The starting design is a helical minibinder of 93 residues set against a kinase inhibitor from Chitinophagaceae, possibly one domain of that protein.

Target sequence: MKISPFKISTRSTFRDITALQVSSPEFEPHGFIPPRFTCDGANVNPPLDIVDIPAVTKCLAVIMEDPDAPIRPWVHWLAWNMPVTHHIKEDSPFKEQGINDFRENRYGGPCPPYGVHRYFFKVYALDTQLTLSPRTDRKELERAMSGHVLGYGELIGRYMRR

Starting binder: RREREEFFVRLYKDPEARELIRRLLRADEEAAAAKAAGKNAEFEKYGAEVTELLAELQEELSADDFIEFYYNFLMSMMFGGRYSERDFARPRQ

Predicted complex (target, then binder):
């Protein structure tokens, strides 16, 4: 690996966070999420592919949210202590999931009342496992991850009720 | 549960919230009718009206009350039923 022509590399004033590449075989970035993964279908999580995961990663976490809802963001999915993997399978039975805004400890798919909403699948690579309860909400998960994020990436999908 | 019943009673007693909800649910019914009839312009018009009324309701209610209303609104849409003014105005057992 070649070093930059600069003699001194610049780091951020916080920790260096690797950009994860997050995709899905089921929809293009910014594309429409198939109904199977929404309230109009089976309402199960889509498959996700994750590359560039730092080697020292201990676990993954996911926050899925809709920033276009009136209460922003509307939380669709909270999961942590996920196995380090480059492929999350559709309809995965993760053990450690928090309370989404549908009041369930699981994936809640897109369900916008009107219009096209964006859905951010935010994936975090963490340097430690977390100790959290099933009542954990987004704020608590974010607070627990603070200082532990090695990598971050996101995939944006869109959905409109049909 | 008792918390759900107290929420509906509180909203029912707030005249401004009640009127916004009545208008919202009517616009939602009109949007559904327009969609069934293939009237895309009307569907978009009434959907936009629902969106505006949600913003107004958000200003009228506390954050917790608006979250509770929005949750119930989404759940009614997910199950194919419509959350009507009568369902809102009548406390459940």
């Amino acid at each position: 690996m070649k070093i930059s022509p600069f003699k001194i590399s610049t780091r951020s004033t916080f920790r260096d966070i690797t950009a994860l590449q997050v995709s899905s075989p089921e929809f293009e970035p910014h594309g429409f999420i198939p109904p199977r993964f929404t309230c109009d279908g089976a309402n199960v999580n889509p498959p996700l592919d994750i590359v560039d995961i730092p080697a020292v990663t201990k676990c993954l976490a996911v926050i899925m949210e809709d920033p276009d809802a009136p209460i922003r963001p509307w939380v669709h999915w909270l999961a942590w202590n996920m196995p380090v993997t480059h492929h999350i399978k559709e309809d995965s039975p993760f053990k450690e999931q928090g309370i989404n805004d549908f009041r369930e400890n699981r994936y809640g798919g897109p369900c916008p009342p009107y219009g096209v909403h964006r859905y951010f699948f935010k994936v975090y690579a963490l340097d430690t496992q977390l100790t959290l309860s099933p009542r954990t909400d987004r704020k608590e998960l974010e607070r627990a991850m603070s200082g532990h994020v090695l990598g971050y990436g996101e995939l944006i999908g869109r959905y409109m009720r049909r | 549960r008792r918390e759900r019943e107290e929420f509906f009673v509180r909203l029912y007693k707030d005249p401004e919230a009640r009127e916004l909800i009545r208008r919202l649910l009517r616009a939602d019914e009109e949007a559904a009718a327009a969609k069934a009839a293939g009237k895309n312009a009307e569907f978009e018009k009434y959907g936009a009206e629902v969106t505006e009324l949600l913003a107004e309701l958000q200003e009228e209610l506390s954050a917790d009350d608006f979250i509770e209303f929005y949750y119930n609104f989404l759940m009614s849409m997910m199950f194919g039923g419509r959350y009507s003014e009568r369902d809102f105005a009548r406390p459940r057992q």

Binder helices 2 and 3 surround the target's Tyr114, while helix 4 lies across Trp74, on a target strand, and the loops bearing Pro70, Ile71, Phe102, Arg103 and Pro113. All structures and outcomes here are computed, and none is confirmed by experiment. Each trial edits the best design so far, called the template.

## Trial 1: Positions 28, 35, 47, 71

The binder receives methionine in place of Asp28, glutamine in place of both Lys35 and Tyr71, and tyrosine in place of Gly47. Asp28 hydrogen-bonds to target Tyr114, Tyr71 rests against target Trp74, Phe102 and Arg103, and the others only graze the target. What is the effect on binding?

Predicted binding suffers greatly. The pose shifts, and Met28 lacks the hydrogen bond. Gln71 hydrogen-bonds to target Asp101 and Arg103 but leaves Phe102, so lost aromatic packing may contribute.

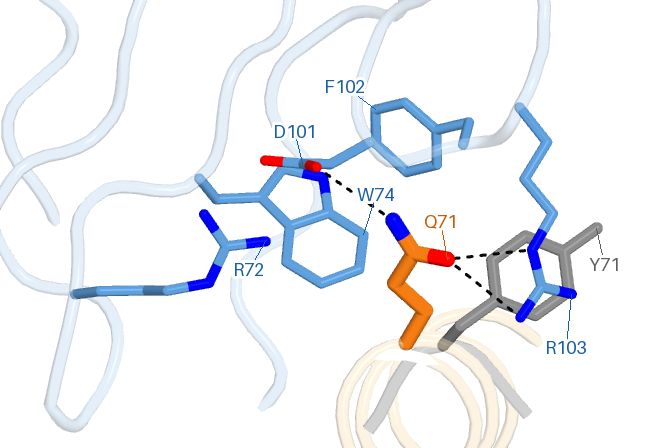
Glutamine (orange) in place of binder Tyr71 (gray), with target Trp74, Asp101, Phe102 and Arg103 (blue). The close-ups each come from a single predicted structure, whose polar contacts are dashed; only those that persist from model to model count as bonds in the text.

## Trial 2: Positions 47, 58, 67, 68

The binder takes aspartate in place of Gly47, glutamate in place of Gln58, glutamine in place of Ile67 and histidine in place of Glu68. Gln58 and Ile67 touch target Ile71, and Glu68 forms a salt bridge with target Arg103. Which way does binding move?

It moves sharply downward in the prediction, and no reliable pose emerges. Losing the salt bridge while adding polarity beside an isoleucine could be responsible.

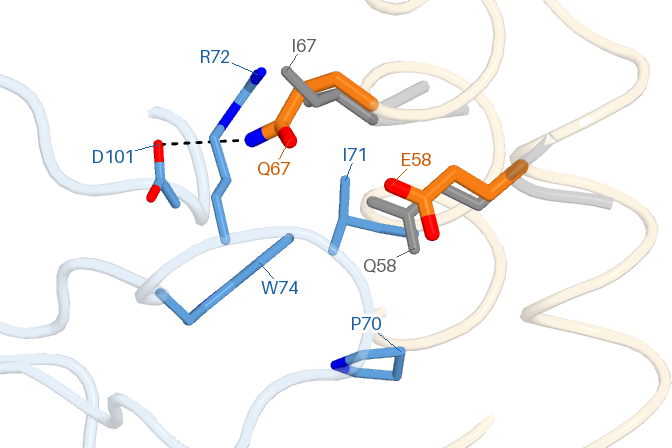
Glutamine in place of binder Ile67 and glutamate in place of Gln58, near target Pro70 and Ile71.

## Trial 3: Aromatic side chains

Suppose the binder has phenylalanine in place of Asp28, Gln58 and Leu74, and tryptophan in place of Val50. Asp28 and Val50 flank target Tyr114, Gln58 meets target Pro70 and Ile71, and Leu74 touches target Trp74 and Pro113. What happens to binding?

It is predicted to weaken greatly. The binder cannot be placed with confidence, so crowding by the new rings is only a guess.

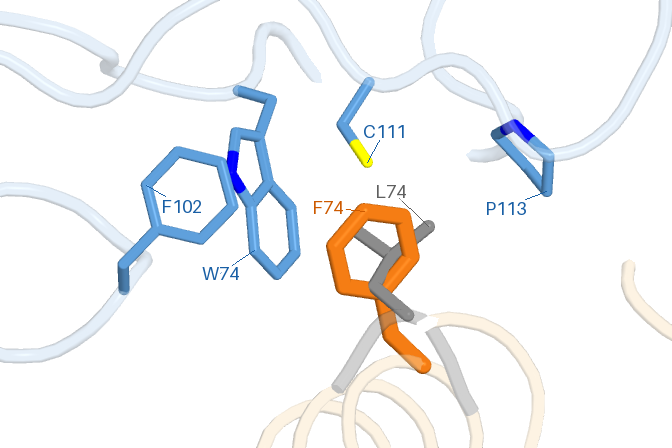
Phenylalanine in place of binder Leu74, with target Trp74, Phe102 and Pro113.

## Trial 4: Positions 28, 43, 51, 68

The binder gets leucine in place of Asp28, isoleucine in place of Phe43, tyrosine in place of Thr51 and glutamine in place of Glu68. The first three border target Tyr114, Thr51 only marginally, and Glu68 pairs with target Arg103. How is binding affected?

The computed effect is strongly unfavourable, and the pose is uncertain. Leucine cannot supply the side-chain hydrogen bond, nor glutamine the charge, and either loss may matter.

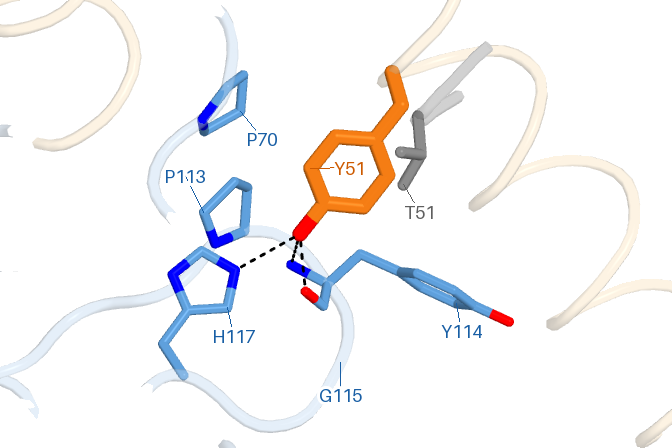
Tyrosine in place of binder Thr51, near target Pro70, Pro113 and Tyr114.

## Trial 5: Positions 35, 54, 73, 77

Next come phenylalanine in place of binder Lys35, methionine in place of Leu54, alanine in place of Phe73 and isoleucine in place of Met77. Lys35 and Leu54 make little contact, whereas Phe73 and Met77 cover target Pro113. Does binding rise, fall or hold?

Predicted binding falls steeply, leaving no trustworthy pose. Shorter side chains may leave the proline's nonpolar ring uncovered.

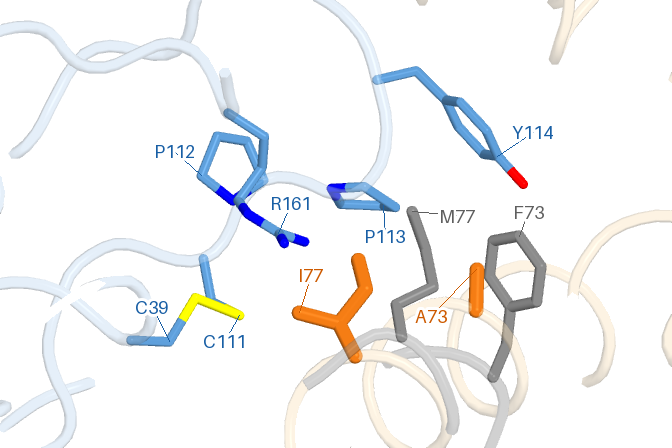
Isoleucine in place of binder Met77 and alanine in place of Phe73, around target Pro113.

## Trial 6: Along helix 4

Suppose the binder carries glycine in place of Glu68 and glutamate in place of both Tyr71 and Met77. The old residues together reach target Arg103, Trp74, Phe102 and Pro113. What becomes of binding?

It is expected to be much weaker, with no dependable pose. Charges probably suit the aromatic and proline surfaces poorly, and glycine can loosen a helix.

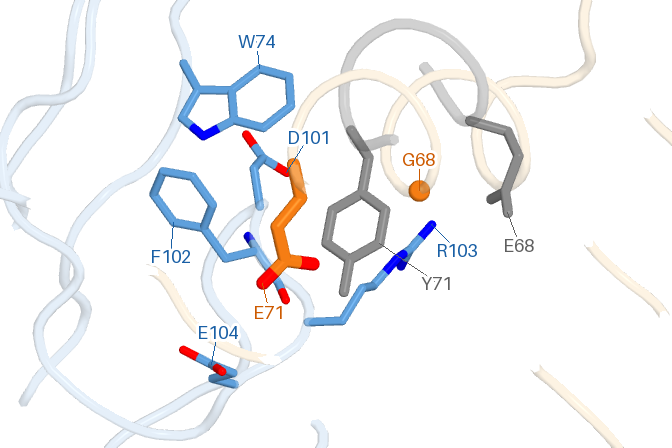
Glutamate in place of binder Tyr71 and glycine in place of Glu68, near target Trp74, Phe102 and Arg103.

## Trial 7: Positions 58, 68, 77

The edits are glutamate in place of binder Gln58, aspartate in place of Glu68 and asparagine in place of Met77. These residues meet the target's Pro70 backbone, Arg103 and Pro113, respectively. What is the effect?

Modelled binding suffers badly, and the pose is again unresolved. Aspartate may be too short for the salt bridge, or asparagine too polar for the proline.

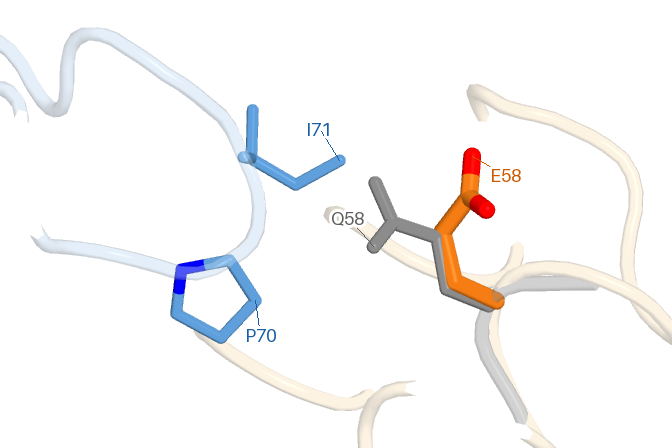
Glutamate in place of binder Gln58, laid onto the template's pose beside target Pro70 and Ile71.

## Trial 8: Exchanging hydrophobic residues

The binder takes phenylalanine in place of Leu54 and Leu74, and isoleucine in place of Phe66. Leu54 has no steady partner, Phe66 touches target Pro70 and Ile71, and Leu74 touches target Trp74 and Pro113. In which direction does binding go?

Predicted binding hardly moves, so the starting design remains the template. Phe54 now covers target Pro70 and Ile71, perhaps compensating for the smaller Ile66. Phe74 meets target Phe102, Cys111 and Pro113, apparently trading one nonpolar fit for another.

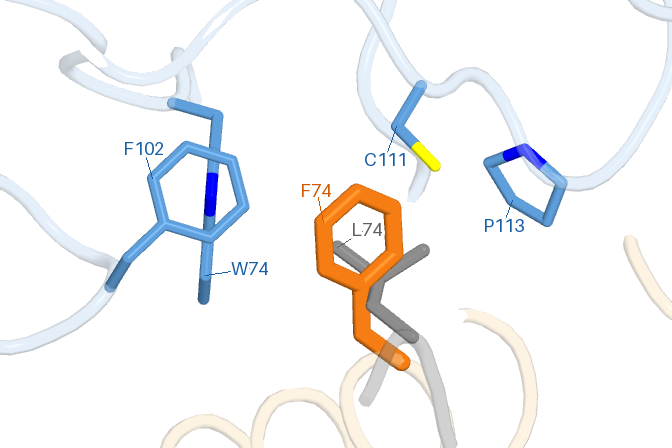
Phenylalanine in place of binder Leu74, among target Trp74, Phe102, Cys111 and Pro113.

## Trial 9: Positions 40, 58, 79

Suppose the binder has glutamate in place of Asn40, alanine in place of Gln58 and asparagine in place of Phe79. Only Gln58 steadily engages the target, hydrogen-bonding to its Pro70 backbone and leaning on Ile71. What happens to binding?

It is predicted to improve, and all three edits enter the template. Ala58 only brushes target Ile71, while binder Ile67 gains contact with target Trp74 and binder Arg82 hydrogen-bonds to target Tyr114. A smaller residue may let the helices settle differently, though the other edits could contribute without touching the target.

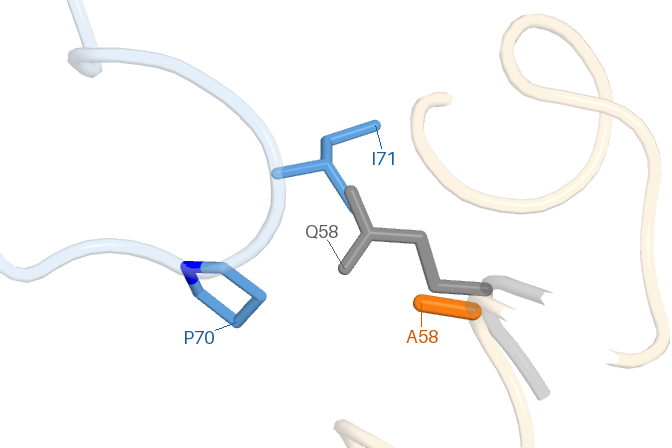
Alanine in place of binder Gln58, beside target Pro70 and Ile71.

## Trial 10: Positions 28, 32, 67, 72

The binder receives histidine in place of Asp28 and Ile67, glutamine in place of Ala32 and tyrosine in place of Asn72. Asp28 hydrogen-bonds to target Tyr114, Ile67 touches target Ile71, Arg72 and Trp74, and the others lack steady contacts. How is binding affected?

The predicted effect is favourable, and all four edits are carried forward. His28 and Gln32 both hydrogen-bond to target Tyr114. His67 stays against target Arg72 and Trp74 and hydrogen-bonds to Asp101, while binder Tyr72 skims target Arg103. Binder Asp64 gains a salt bridge to target Arg72, although binder Arg82 loses its bond. Histidine plausibly suits these mixed surfaces by combining a flat ring with polar atoms, but no edit is tested alone.

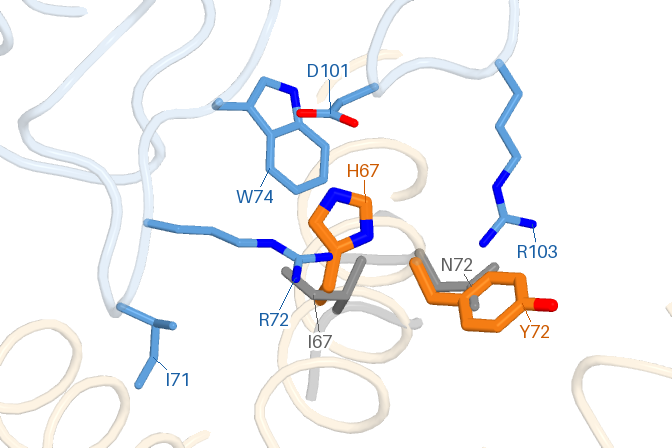
Histidine in place of binder Ile67 and tyrosine in place of Asn72, with target Arg72, Trp74, Asp101 and Arg103.

## Trial 11: Positions 58, 63, 74, 78

Now come tyrosine in place of binder Ala58 and Met78, glutamate in place of Ala63 and tryptophan in place of Leu74. The alanines lie by target Ile71, Leu74 touches target Trp74 and Pro113, and Met78 sits against target Cys39, Phe102 and Cys111. Which way does binding move?

Computed binding deteriorates greatly. The new tryptophan reaches target Phe102 but loses Pro113, and binder Tyr78 keeps only target Cys39. These rings may be too bulky to seat well.

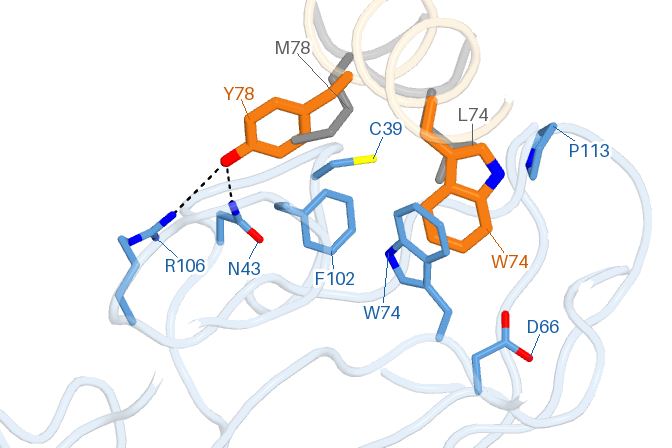
Tryptophan in place of binder Leu74 and tyrosine in place of Met78, near target Cys39, Trp74, Phe102 and Pro113.

## Trial 12: Positions 31, 40, 58

Suppose the binder has valine in place of Ala31, serine in place of Glu40 and methionine in place of Ala58. Ala31 touches target Tyr114, Ala58 touches target Ile71, and Glu40 has no steady contact. What becomes of binding?

It is expected to weaken greatly. Met58 reaches target Pro70 and Ile71, but binder His28, Val31 and Gln32 all lose target Tyr114. The branched valine may push that ring away.

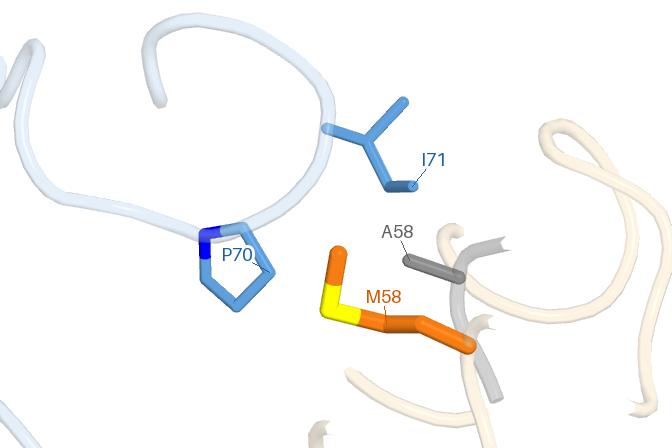
Methionine in place of binder Ala58, beside target Pro70 and Ile71.

## Trial 13: Positions 31, 70, 71

The binder takes isoleucine in place of Ala31, methionine in place of Tyr70 and leucine in place of Tyr71. Ala31 adjoins target Tyr114, and the binder tyrosines share target Trp74 while reaching the surrounding loops. What is the effect?

Predicted binding suffers heavily. Met70 retains only target Trp74, which binder Leu71 loses. Binder positions 28, 31 and 32 again let go of target Tyr114, strengthening the inference that position 31 has little room.

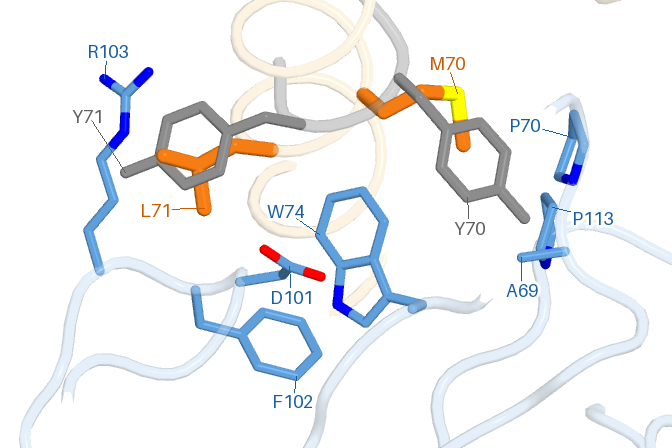
Leucine in place of binder Tyr71 and methionine in place of Tyr70, with target Pro70, Trp74, Phe102 and Pro113.

## Trial 14: Positions 50, 73, 78

The edits are isoleucine in place of binder Val50 and Met78, and glutamine in place of Phe73. Val50 touches target Tyr114, Phe73 target Pro113, and Met78 target Cys39, Phe102 and Cys111. Does binding rise, fall or hold?

It falls sharply in the prediction. Each new residue keeps its predecessor's partners, though hydrogen bonds vanish between binder Gln32 and target Tyr114 and between the binder's Met77 backbone and target Arg161. The contacts do not fully explain so large a drop.

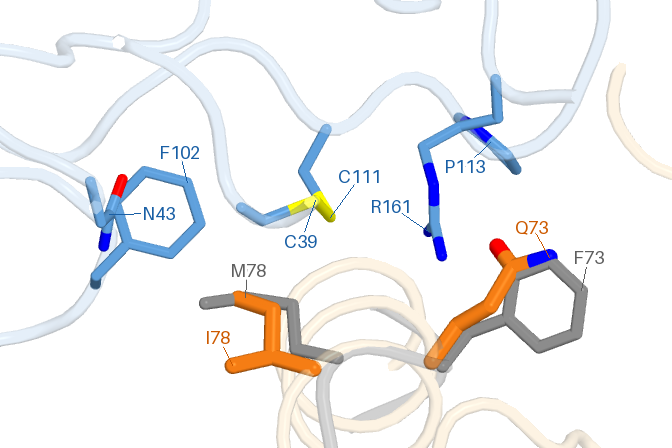
Isoleucine in place of binder Met78 and glutamine in place of Phe73, near target Cys39, Phe102, Cys111 and Pro113.

## Trial 15: Positions 4, 59, 86

Suppose the binder has alanine in place of Arg4, arginine in place of Glu59 and lysine in place of Arg86, none of which steadily touches the target. What happens to binding?

Little change is predicted, and the template stays. The new residues also lack steady contacts, which probably explains the result.

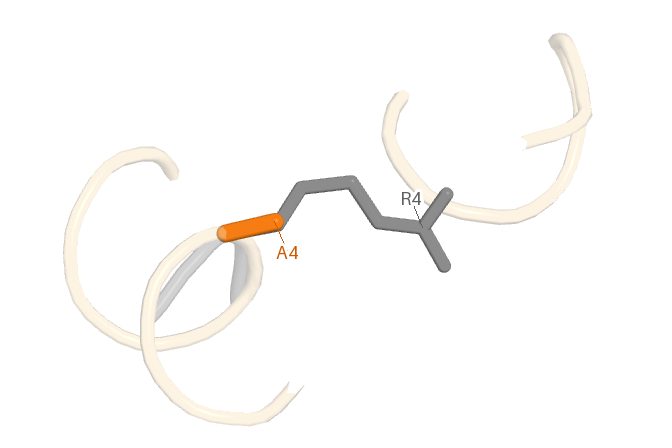
Alanine in place of binder Arg4, with no target residue close enough to show.

## What this target wants

The best design is the template from trial 10, which includes the edits of trial 9. Its predicted binding is far better than the starting design's, and its interface is modelled with confidence.

Final binder: RREREEFFVRLYKDPEARELIRRLLRAHEEAQAAKAAGKEAEFEKYGAEVTELLAELAEELSADDFHEFYYYFLMSMMNGGRYSERDFARPRQ

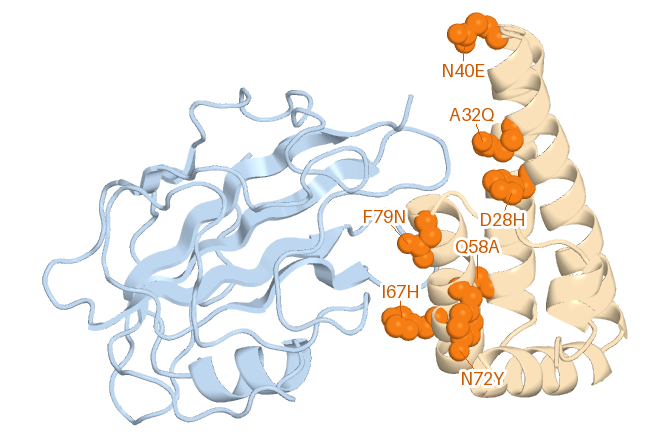
The final complex, with the target pale blue, the binder pale orange and side chains changed from the start as orange spheres.

Around target Tyr114, the predictions favour hydrogen-bonding side chains at binder positions 28 and 32, a small alanine at 31, and nonpolar support from Phe43 and Val50. Beside target Ile71, they favour designs with alanine at binder position 58.

On binder helix 4, they favour a hydrophobic centre: Tyr70 and Tyr71 against target Trp74; Phe73, Leu74 and Met77 over target Pro113; and flexible Met78 against target Cys39, Phe102 and Cys111. Polar partners line the edge, with binder Asp64, His67 and Glu68 meeting target Arg72, Asp101 and Arg103, respectively.

The predictions disfavour designs that enlarge binder Ala31, put polar residues or tryptophan into that centre, or give up Glu68, although some hydrophobic exchange is tolerated. Because every trial combines edits, each preference for a single position remains an inference.